A minibinder against the flagellar protein FliT

Target, FliT from Methylophaga thiooxydans: MSDTDIINQTIQLTLQSIAFAEQAEWEQLQQNEAKRQAMITSLNNLDFDDSDASSMRHQITQLIDLNETLSALCVAERDKMAVEIKHINKGKKATSAYMK

Starting binder, 76 residues: MEDEEKEREKIRRKLRELLQILIGFAKILGLEVSFSGTDIDEDIAERAIATELFEDELKKELDAVEYEEEEEEEEE

Structure prediction before any mutation:
Amino acid sequence: MSDTDIINQTIQLTLQSIAFAEQAEWEQLQQNEAKRQAMITSLNNLDFDDSDASSMRHQITQLIDLNETLSALCVAERDKMAVEIKHINKGKKATSAYMK
Amino acid sequence: MEDEEKEREKIRRKLRELLQILIGFAKILGLEVSFSGTDIDEDIAERAIATELFEDELKKELDAVEYEEEEEEEEE
């Protein structure tokens, strides 16, 4: 698998994870993340030549920007769940206060 | 009552998994450093610092979620 193929596949996996996050398919996101993290580890081991540095820099920058987009989606879901958990805990705390 | 506890456990599990996924995102930081190699951009350094601070906040939040789960179990 060429270096360009590895970068392109990682970008596609990140786009798939973004789509899963947008559709609330968190289990599929987790499976996709295992693949994506393995690909990122492979990219970190690559030794890039100057001849392709400009194109690969653009693709790496795109990947990092997409990763930030994915992170923002996951942060939004985490905020939603934190509110939902507080709502449930608030009901439980009200029951405890009543019993005091 | 059992349905409410199952829903709460489902939400807590999702939150824990999301926090672990977010903490894992720090691995991509190595790409920015490796590709820039000998000349780290100020923007890349700023992103690295922000990611480290965010990771620390997420770990504290994960601990807080687990602490609240222990309190609920003790009430049983």
């Amino acid at each position: 698998m060429s270096d360009t193929d590895i970068i392109n596949q990682t970008i596609q996996l990140t786009l798939q994870s973004i789509a899963f996050a947008e559709q609330a398919e968190w289990e599929q996101l987790q499976q996709n993340e295992a693949k994506r993290q393995a690909m990122i580890t492979s990219l970190n081991n690559l030794d890039f030549d100057d001849s392709d540095a400009s194109s690969m820099r653009h693709q790496i920058t795109q990947l990092i920007d997409l990763n930030e987009t994915l992170s923002a989606l996951c942060v939004a879901e985490r905020d939603k769940m934190a509110v939902e958990i507080k709502h449930i805990n608030k009901g439980k705390k009200a029951t405890s206060a009543y019993m005091k | 009552m059992e349905d409410e506890e199952k829903e709460r456990e489902k939400i807590r599990r999702k939150l824990r998994e999301l926090l672990q996924i977010l903490i894992g995102f720090a691995k991509i930081l190595g790409l920015e450093v490796s590709f820039s190699g000998t000349d780290i951009d100020e923007d890349i350094a700023e992103r690295a610092i922000a990611t480290e601070l965010f990771e620390d906040e997420l770990k504290k939040e994960l601990d807080a979620v687990e602490y609240e789960e222990e309190e609920e179990e003790e009430e049983e």

The site is a largely helical surface of FliT. The binder's first helix runs from target Ile88, Ile85 and Met81, past Cys74 and Ile64, to Ile60 and Phe48, while its second helix pairs charges with target Asp65, Glu68 and Arg78. The structures and binding outcomes described here are all computed predictions, not measurements. Each mutant is compared with the parent, the best design at that point. Replaced residues always belong to the binder, and the residues they contact belong to FliT.

1. Four replacements are made in the first helix: Asp3 to Glu, Leu15 to Val, Leu22 to Ala and Phe25 to Asn. Asp3 has no stable partner, Leu15 lies against Arg78 and Met81, Leu22 against Ser71, Cys74 and Val75, and Phe25 against Glu33, Leu70, Ser71 and Cys74. The predicted effect is negative, and no reliable binding arrangement emerges. Shrinking several central hydrophobic side chains at once probably removes too much buried surface. The parent is kept.

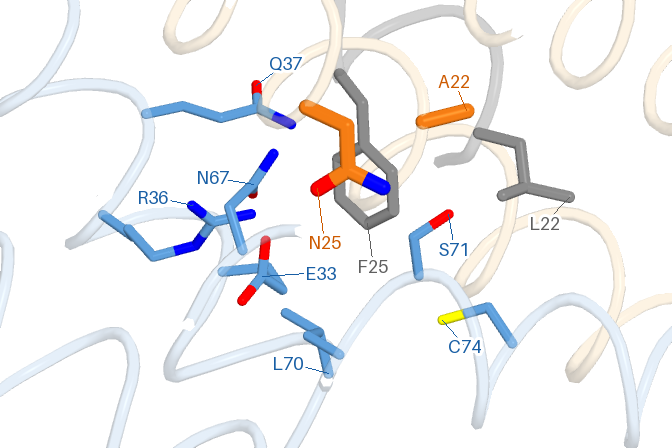
Phe25 to Asn and Leu22 to Ala near target Glu33, Leu70, Ser71 and Cys74, with old side chains gray, new ones orange and target residues blue. These views use one predicted model apiece and draw its polar contacts as dashes; the text goes by what most predictions agree on, which may be fewer bonds.

2. Arg8 to Leu is paired with Leu22 to Trp. Arg8 rests on Ile88, and Leu22 covers Ser71, Cys74 and Val75. The pair is predicted to be harmful and is dropped. The mutant cannot be placed on FliT with confidence. Tryptophan may be too bulky for the space at position 22, although its effect is not isolated.

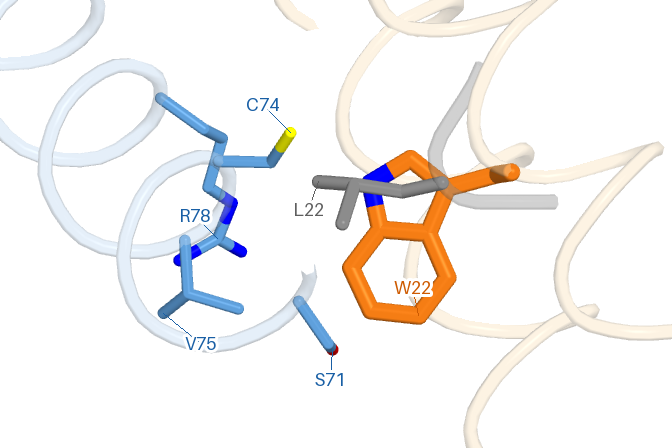
Leu22 to Trp beside target Ser71, Cys74, Val75 and Arg78.

3. This mutant combines Ile11 to Leu, Leu18 to Tyr, Leu19 to Trp and Phe35 to His. Ile11 contacts Met81 and Ile85, and Leu18 sits among Trp26, Cys74, Glu77, Arg78 and Met81. Leu19 grazes Arg78, while Phe35 meets Phe48, Met56, Arg57 and Ile60. The set is expected to hurt, and the parent stays. The modelled complex is too uncertain to assign contacts, but crowding around position 18 and a more polar ring at 35 are both plausible causes.

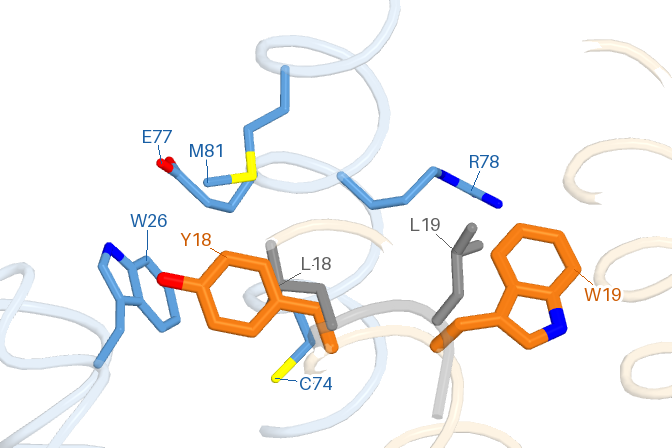
Leu18 to Tyr and Leu19 to Trp near target Trp26, Cys74, Glu77, Arg78 and Met81.

4. Phe25 to Asn is combined with Arg47 to Gln. Phe25 lies against Glu33, Leu70, Ser71 and Cys74, and Arg47, in the second helix, forms salt bridges with Asp65 and Glu68. The predicted effect is negative, with no dependable placement on the target. The mutant gives up both a large ring and a complementary charge, and either loss could be responsible. Neither replacement is kept.

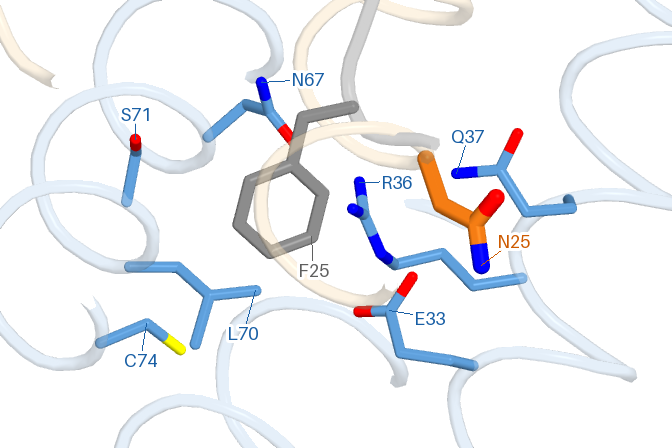
Phe25 to Asn, overlaid on the parent's pose, near target Glu33, Asn67, Leu70, Ser71 and Cys74.

5. The replacements are Leu18 to Lys and Glu72 to Pro. Leu18 occupies the site lined by Trp26, Cys74 and Met81, whereas Glu72 only brushes Lys92. Together they are predicted to be harmful and are discarded. No trustworthy complex is obtained. Burying a charge at position 18 is likely to be costly, and proline may also disturb the second helix.

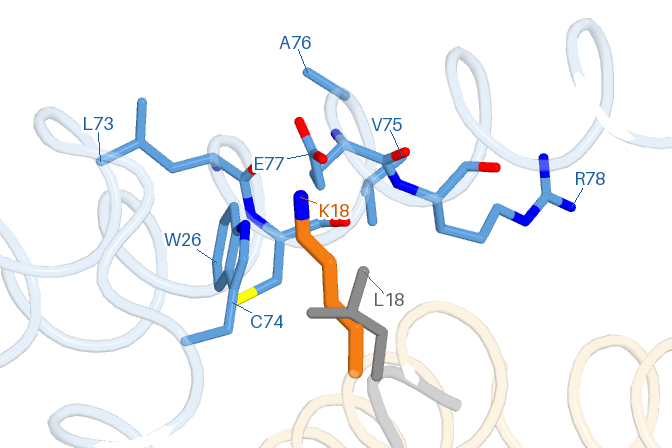
Leu18 to Lys, overlaid on the parent's pose, near target Trp26, Cys74, Glu77 and Arg78.

6. Arg8 to Ile is made with Glu75 to Leu. Arg8 touches Ile88, and Glu75, near the binder's C terminus, has no lasting contact. The pair is expected to help, and this mutant becomes the parent. Ile8 still meets Ile88, Leu75 stays free, and binder Phe35 loses Met56. A nonpolar partner may suit target Ile88 better than arginine does, but the contacts do little to explain the gain.

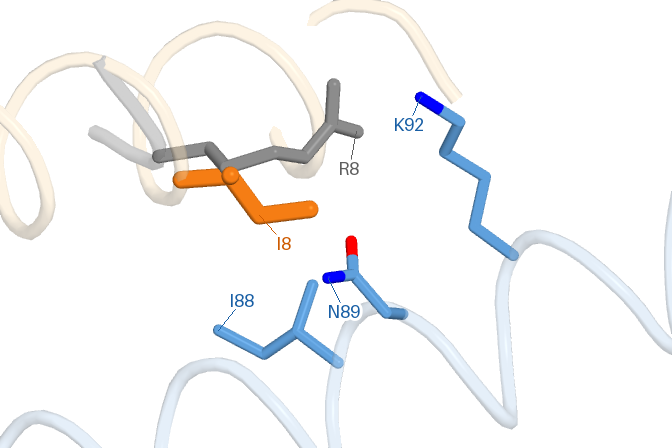
Arg8 to Ile near target Ile88, Asn89 and Lys92.

7. Lys14 to Arg, Leu29 to Ala and Glu32 to Leu are introduced together. Lys14 leans on Met81, Leu29 has no regular partner, and Glu32 touches Ile64 while lying close to the like charge of Glu68. The predicted effect is positive, and all three are carried forward. Arg14 adds Trp26 and a salt bridge to Glu77, Ala29 skims Asn67, and Leu32 nestles against Ile40, Leu63 and Ile64. The new charge pair and the exchange of a repelled acid for a hydrophobic side chain probably outweigh binder Leu18's lost contacts with Cys74 and Arg78.

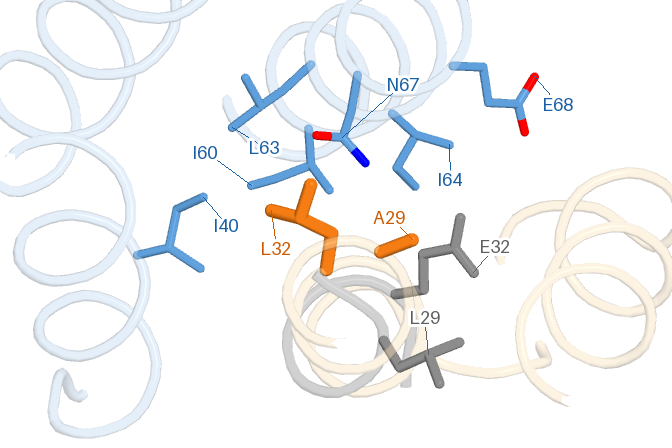
Glu32 to Leu and Leu29 to Ala near target Ile40, Leu63, Ile64, Asn67 and Glu68.

8. The mutant carries Ile11 to Met, Phe25 to Tyr, Leu32 to Trp and Phe35 to Leu. In the parent, Ile11 contacts Met81 and Ile85, and Phe25 contacts Glu33, Leu70, Ser71 and Cys74. Leu32 meets Ile40, Leu63 and Ile64, and Phe35 meets Leu43, Phe48 and Ile60. The predicted effect is strongly negative, so the parent stands. Met11 adds Glu84, but Tyr25 shifts from Glu33 and Cys74 toward Arg36, Trp32 trades Ile40 and Leu63 for Ile60, and Leu35 retains only Phe48. A poorer fit to the hydrophobic surface around positions 32 and 35 may account for much of the loss.

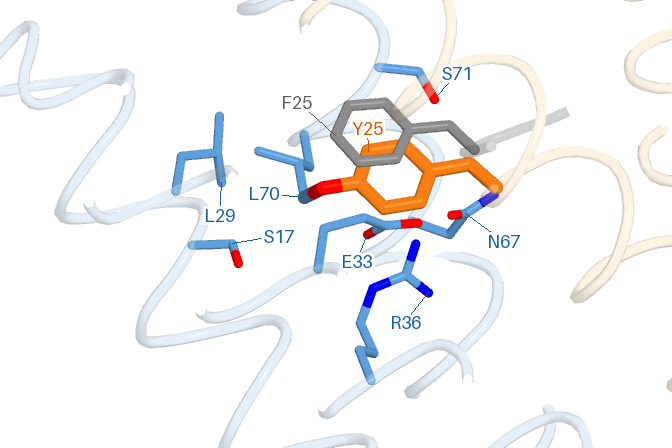
Phe25 to Tyr among target Glu33, Arg36, Asn67, Leu70 and Ser71.

9. Arg47 to Pro, made alone, replaces the side chain that bridges to Asp65 and Glu68. It is expected to hurt and is not retained. Pro47 makes only glancing contact with Ile64 and Glu68, and the salt bridges disappear. Loss of charge pairing is the likely reason, possibly compounded by proline's strain on a helix.

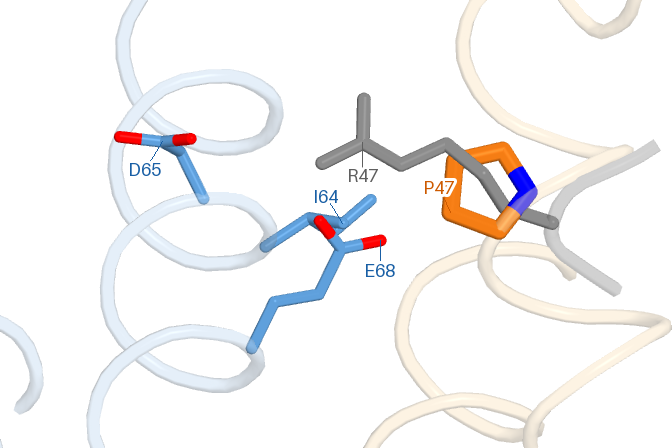
Arg47 to Pro beside target Ile64, Asp65 and Glu68.

10. Ile11 to Tyr, Ile28 to Thr, Phe35 to Tyr and Glu72 to Arg come together. Ile11 touches Met81 and Ile85, while Ile28 touches Arg36, Gln37 and Ile40. Phe35 lies against Leu43, Phe48 and Ile60, and Glu72 now pairs with Lys92. The combination is predicted to be helpful and gives the new parent. Tyr11 extends to Glu84 and Ile88, and Thr28 hydrogen-bonds to Gln37 while keeping Ile40. Tyr35 holds the old contacts, adds Met56 and hydrogen-bonds to target Asp3. Broader coverage and new hydrogen bonds appear to outweigh the salt bridge that Arg72 gives up, though no single replacement can be credited.

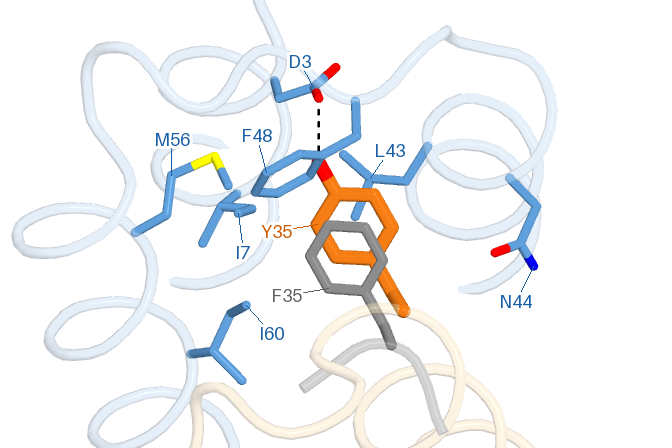
Phe35 to Tyr among target Asp3, Leu43, Phe48, Met56 and Ile60.

11. Leu22 to Met accompanies Lys27 to Arg. Leu22 contacts Ser71, Cys74, Val75 and Arg78, and Lys27 makes no consistent contact. The pair is predicted to be harmless but brings no clear gain, so the parent is unchanged. Met22 keeps all but Ser71, and Arg27 remains unengaged. Methionine, flexible and similar in size, seems to fill the space about as well as leucine.

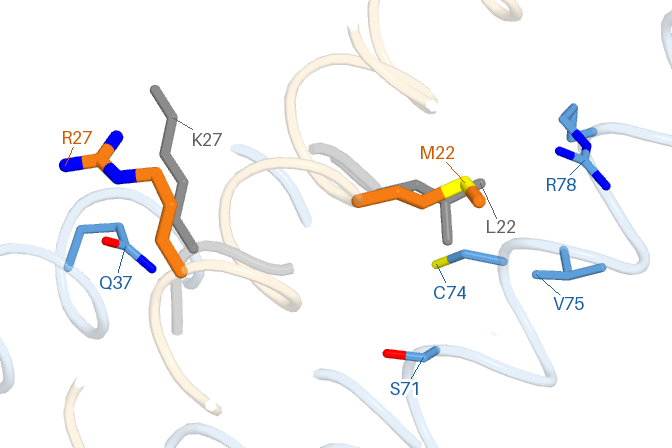
Leu22 to Met and Lys27 to Arg, with target Gln37, Ser71, Cys74, Val75 and Arg78.

12. Lys27 to Thr is joined by Arg47 to His. Lys27 has no steady partner, and Arg47 pairs with Asp65 and Glu68. The predicted effect is negative, and both are set aside. Thr27 stays clear of the target, while His47 touches and hydrogen-bonds to Glu68 but forms no salt bridge. As with glutamine and proline here, the missing positive charge is a likely cause.

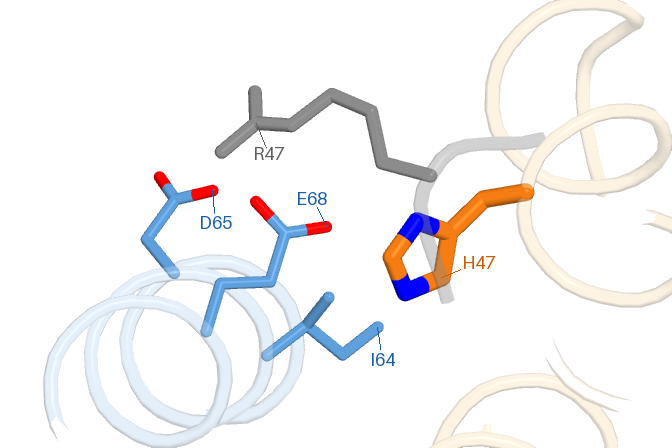
Arg47 to His beside target Ile64, Asp65 and Glu68.

13. Phe25 to Gln is tested alone. The ring contacts Glu33, Arg36, Leu70, Ser71 and Cys74, and its backbone hydrogen-bonds to Asn67. The predicted effect is roughly neutral, and the parent keeps Phe25. Gln25 preserves the backbone bond, rests against Leu70 and Ser71, and hydrogen-bonds to Glu33 and Ser71. These bonds apparently compensate for the ring in a partly polar site. The asparagine of mutants 1 and 4 may be too short to do the same, but it is never tested alone.

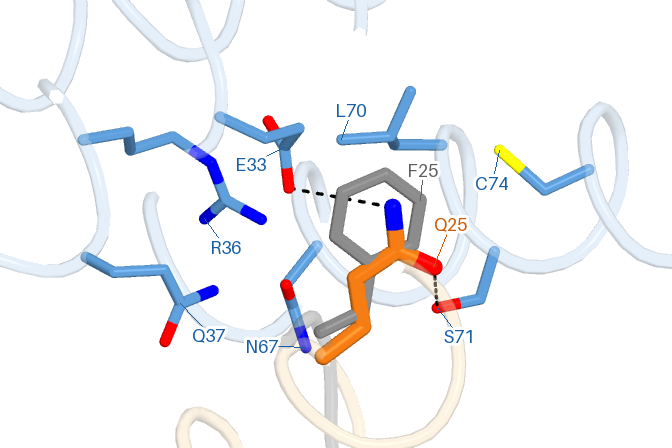
Phe25 to Gln among target Glu33, Arg36, Asn67, Leu70, Ser71 and Cys74.

14. Leu22 to Phe is made with Leu32 to Ala. Leu22 spans Ser71, Cys74, Val75 and Arg78, and Leu32 contacts Leu63 and Ile64. The pair is expected to hurt badly and is rejected. Phe22 loses Val75 and Arg78, Ala32 retains only Ile64, and the binder shifts, taking its Ile8 and Tyr11 off target Ile88. Overfilling one site while underfilling another may unseat the helix.

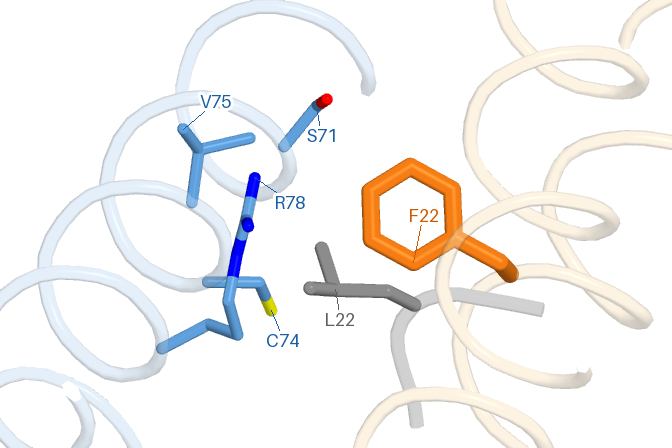
Leu22 to Phe beside target Ser71, Cys74, Val75 and Arg78.

15. The replacements are Glu17 to Leu and Leu31 to Tyr. Glu17 hardly reaches Gln30, and Leu31 touches Ile40. They are predicted to be helpful, and both enter the parent. Leu17 lies against Trp26, Glu27 and Gln30, while Tyr31 spreads over Ile40, Leu43 and Asn44 and hydrogen-bonds to Asn44. Each probably buries surface that the old residue leaves exposed.

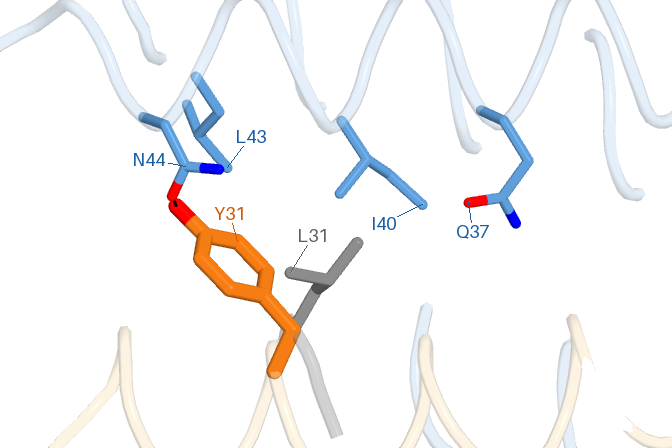
Leu31 to Tyr near target Gln37, Ile40, Leu43 and Asn44.

16. Asp39 to Leu alters the loop between the binder's helices, where Asp39 touches Arg57 and forms a salt bridge with it. The predicted effect is positive, and the replacement is kept. Leu39 settles against Phe48, Ala53, Met56 and Arg57, with a backbone hydrogen bond to Arg57, and binder Ile40 gains target Ile60. Covering this hydrophobic patch seems to be worth more than the salt bridge.

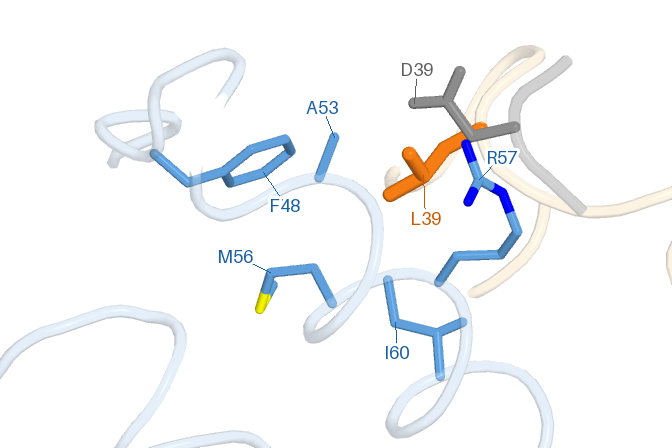
Asp39 to Leu among target Phe48, Ala53, Met56, Arg57 and Ile60.

Mutant 16 is the best design overall. It is predicted to be far better than the starting binder, and its interface is modelled with confidence.

Final binder: MEDEEKEIEKYRRRLRLLLQILIGFAKTAGYLVSYSGTLIDEDIAERAIATELFEDELKKELDAVEYEEEEREELE

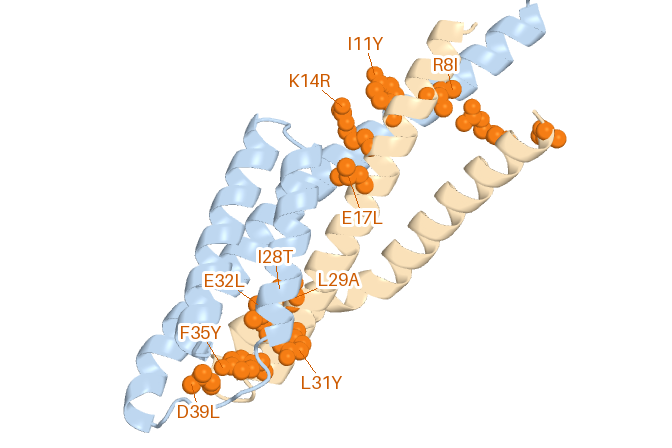
The final complex, with the target pale blue, the binder pale orange and side chains that differ from the start as orange spheres.

The predictions favor a long, closely fitted hydrophobic face on the binder's first helix. Leu18 near target Trp26 and Cys74, Leu or Met at 22 near target Val75, and Leu32 on target Leu63 and Ile64 form its core. Position 25 accepts Phe or a hydrogen-bonding Gln. At one end, binder Ile8, Tyr11 and Leu17 cover target Ile88, Met81 and Trp26. At the other, binder Tyr31, Tyr35 and Leu39 cover the patch around target Leu43, Phe48, Met56 and Ile60, with the tyrosines adding hydrogen bonds. Arginines at 47 and 14 complement target Asp65, Glu68 and Glu77.

The predictions disfavor removing the charge at 47, placing Tyr or Lys at 18, using Ala or an aromatic ring at 22, Asn at 25, Glu, Ala or Trp at 32, and Leu or His at 35. Most of these preferences come from mutants with several replacements and are therefore tentative. Only the gain from Leu39, the tolerance of Gln25 and the cost of Pro47 rest on single replacements.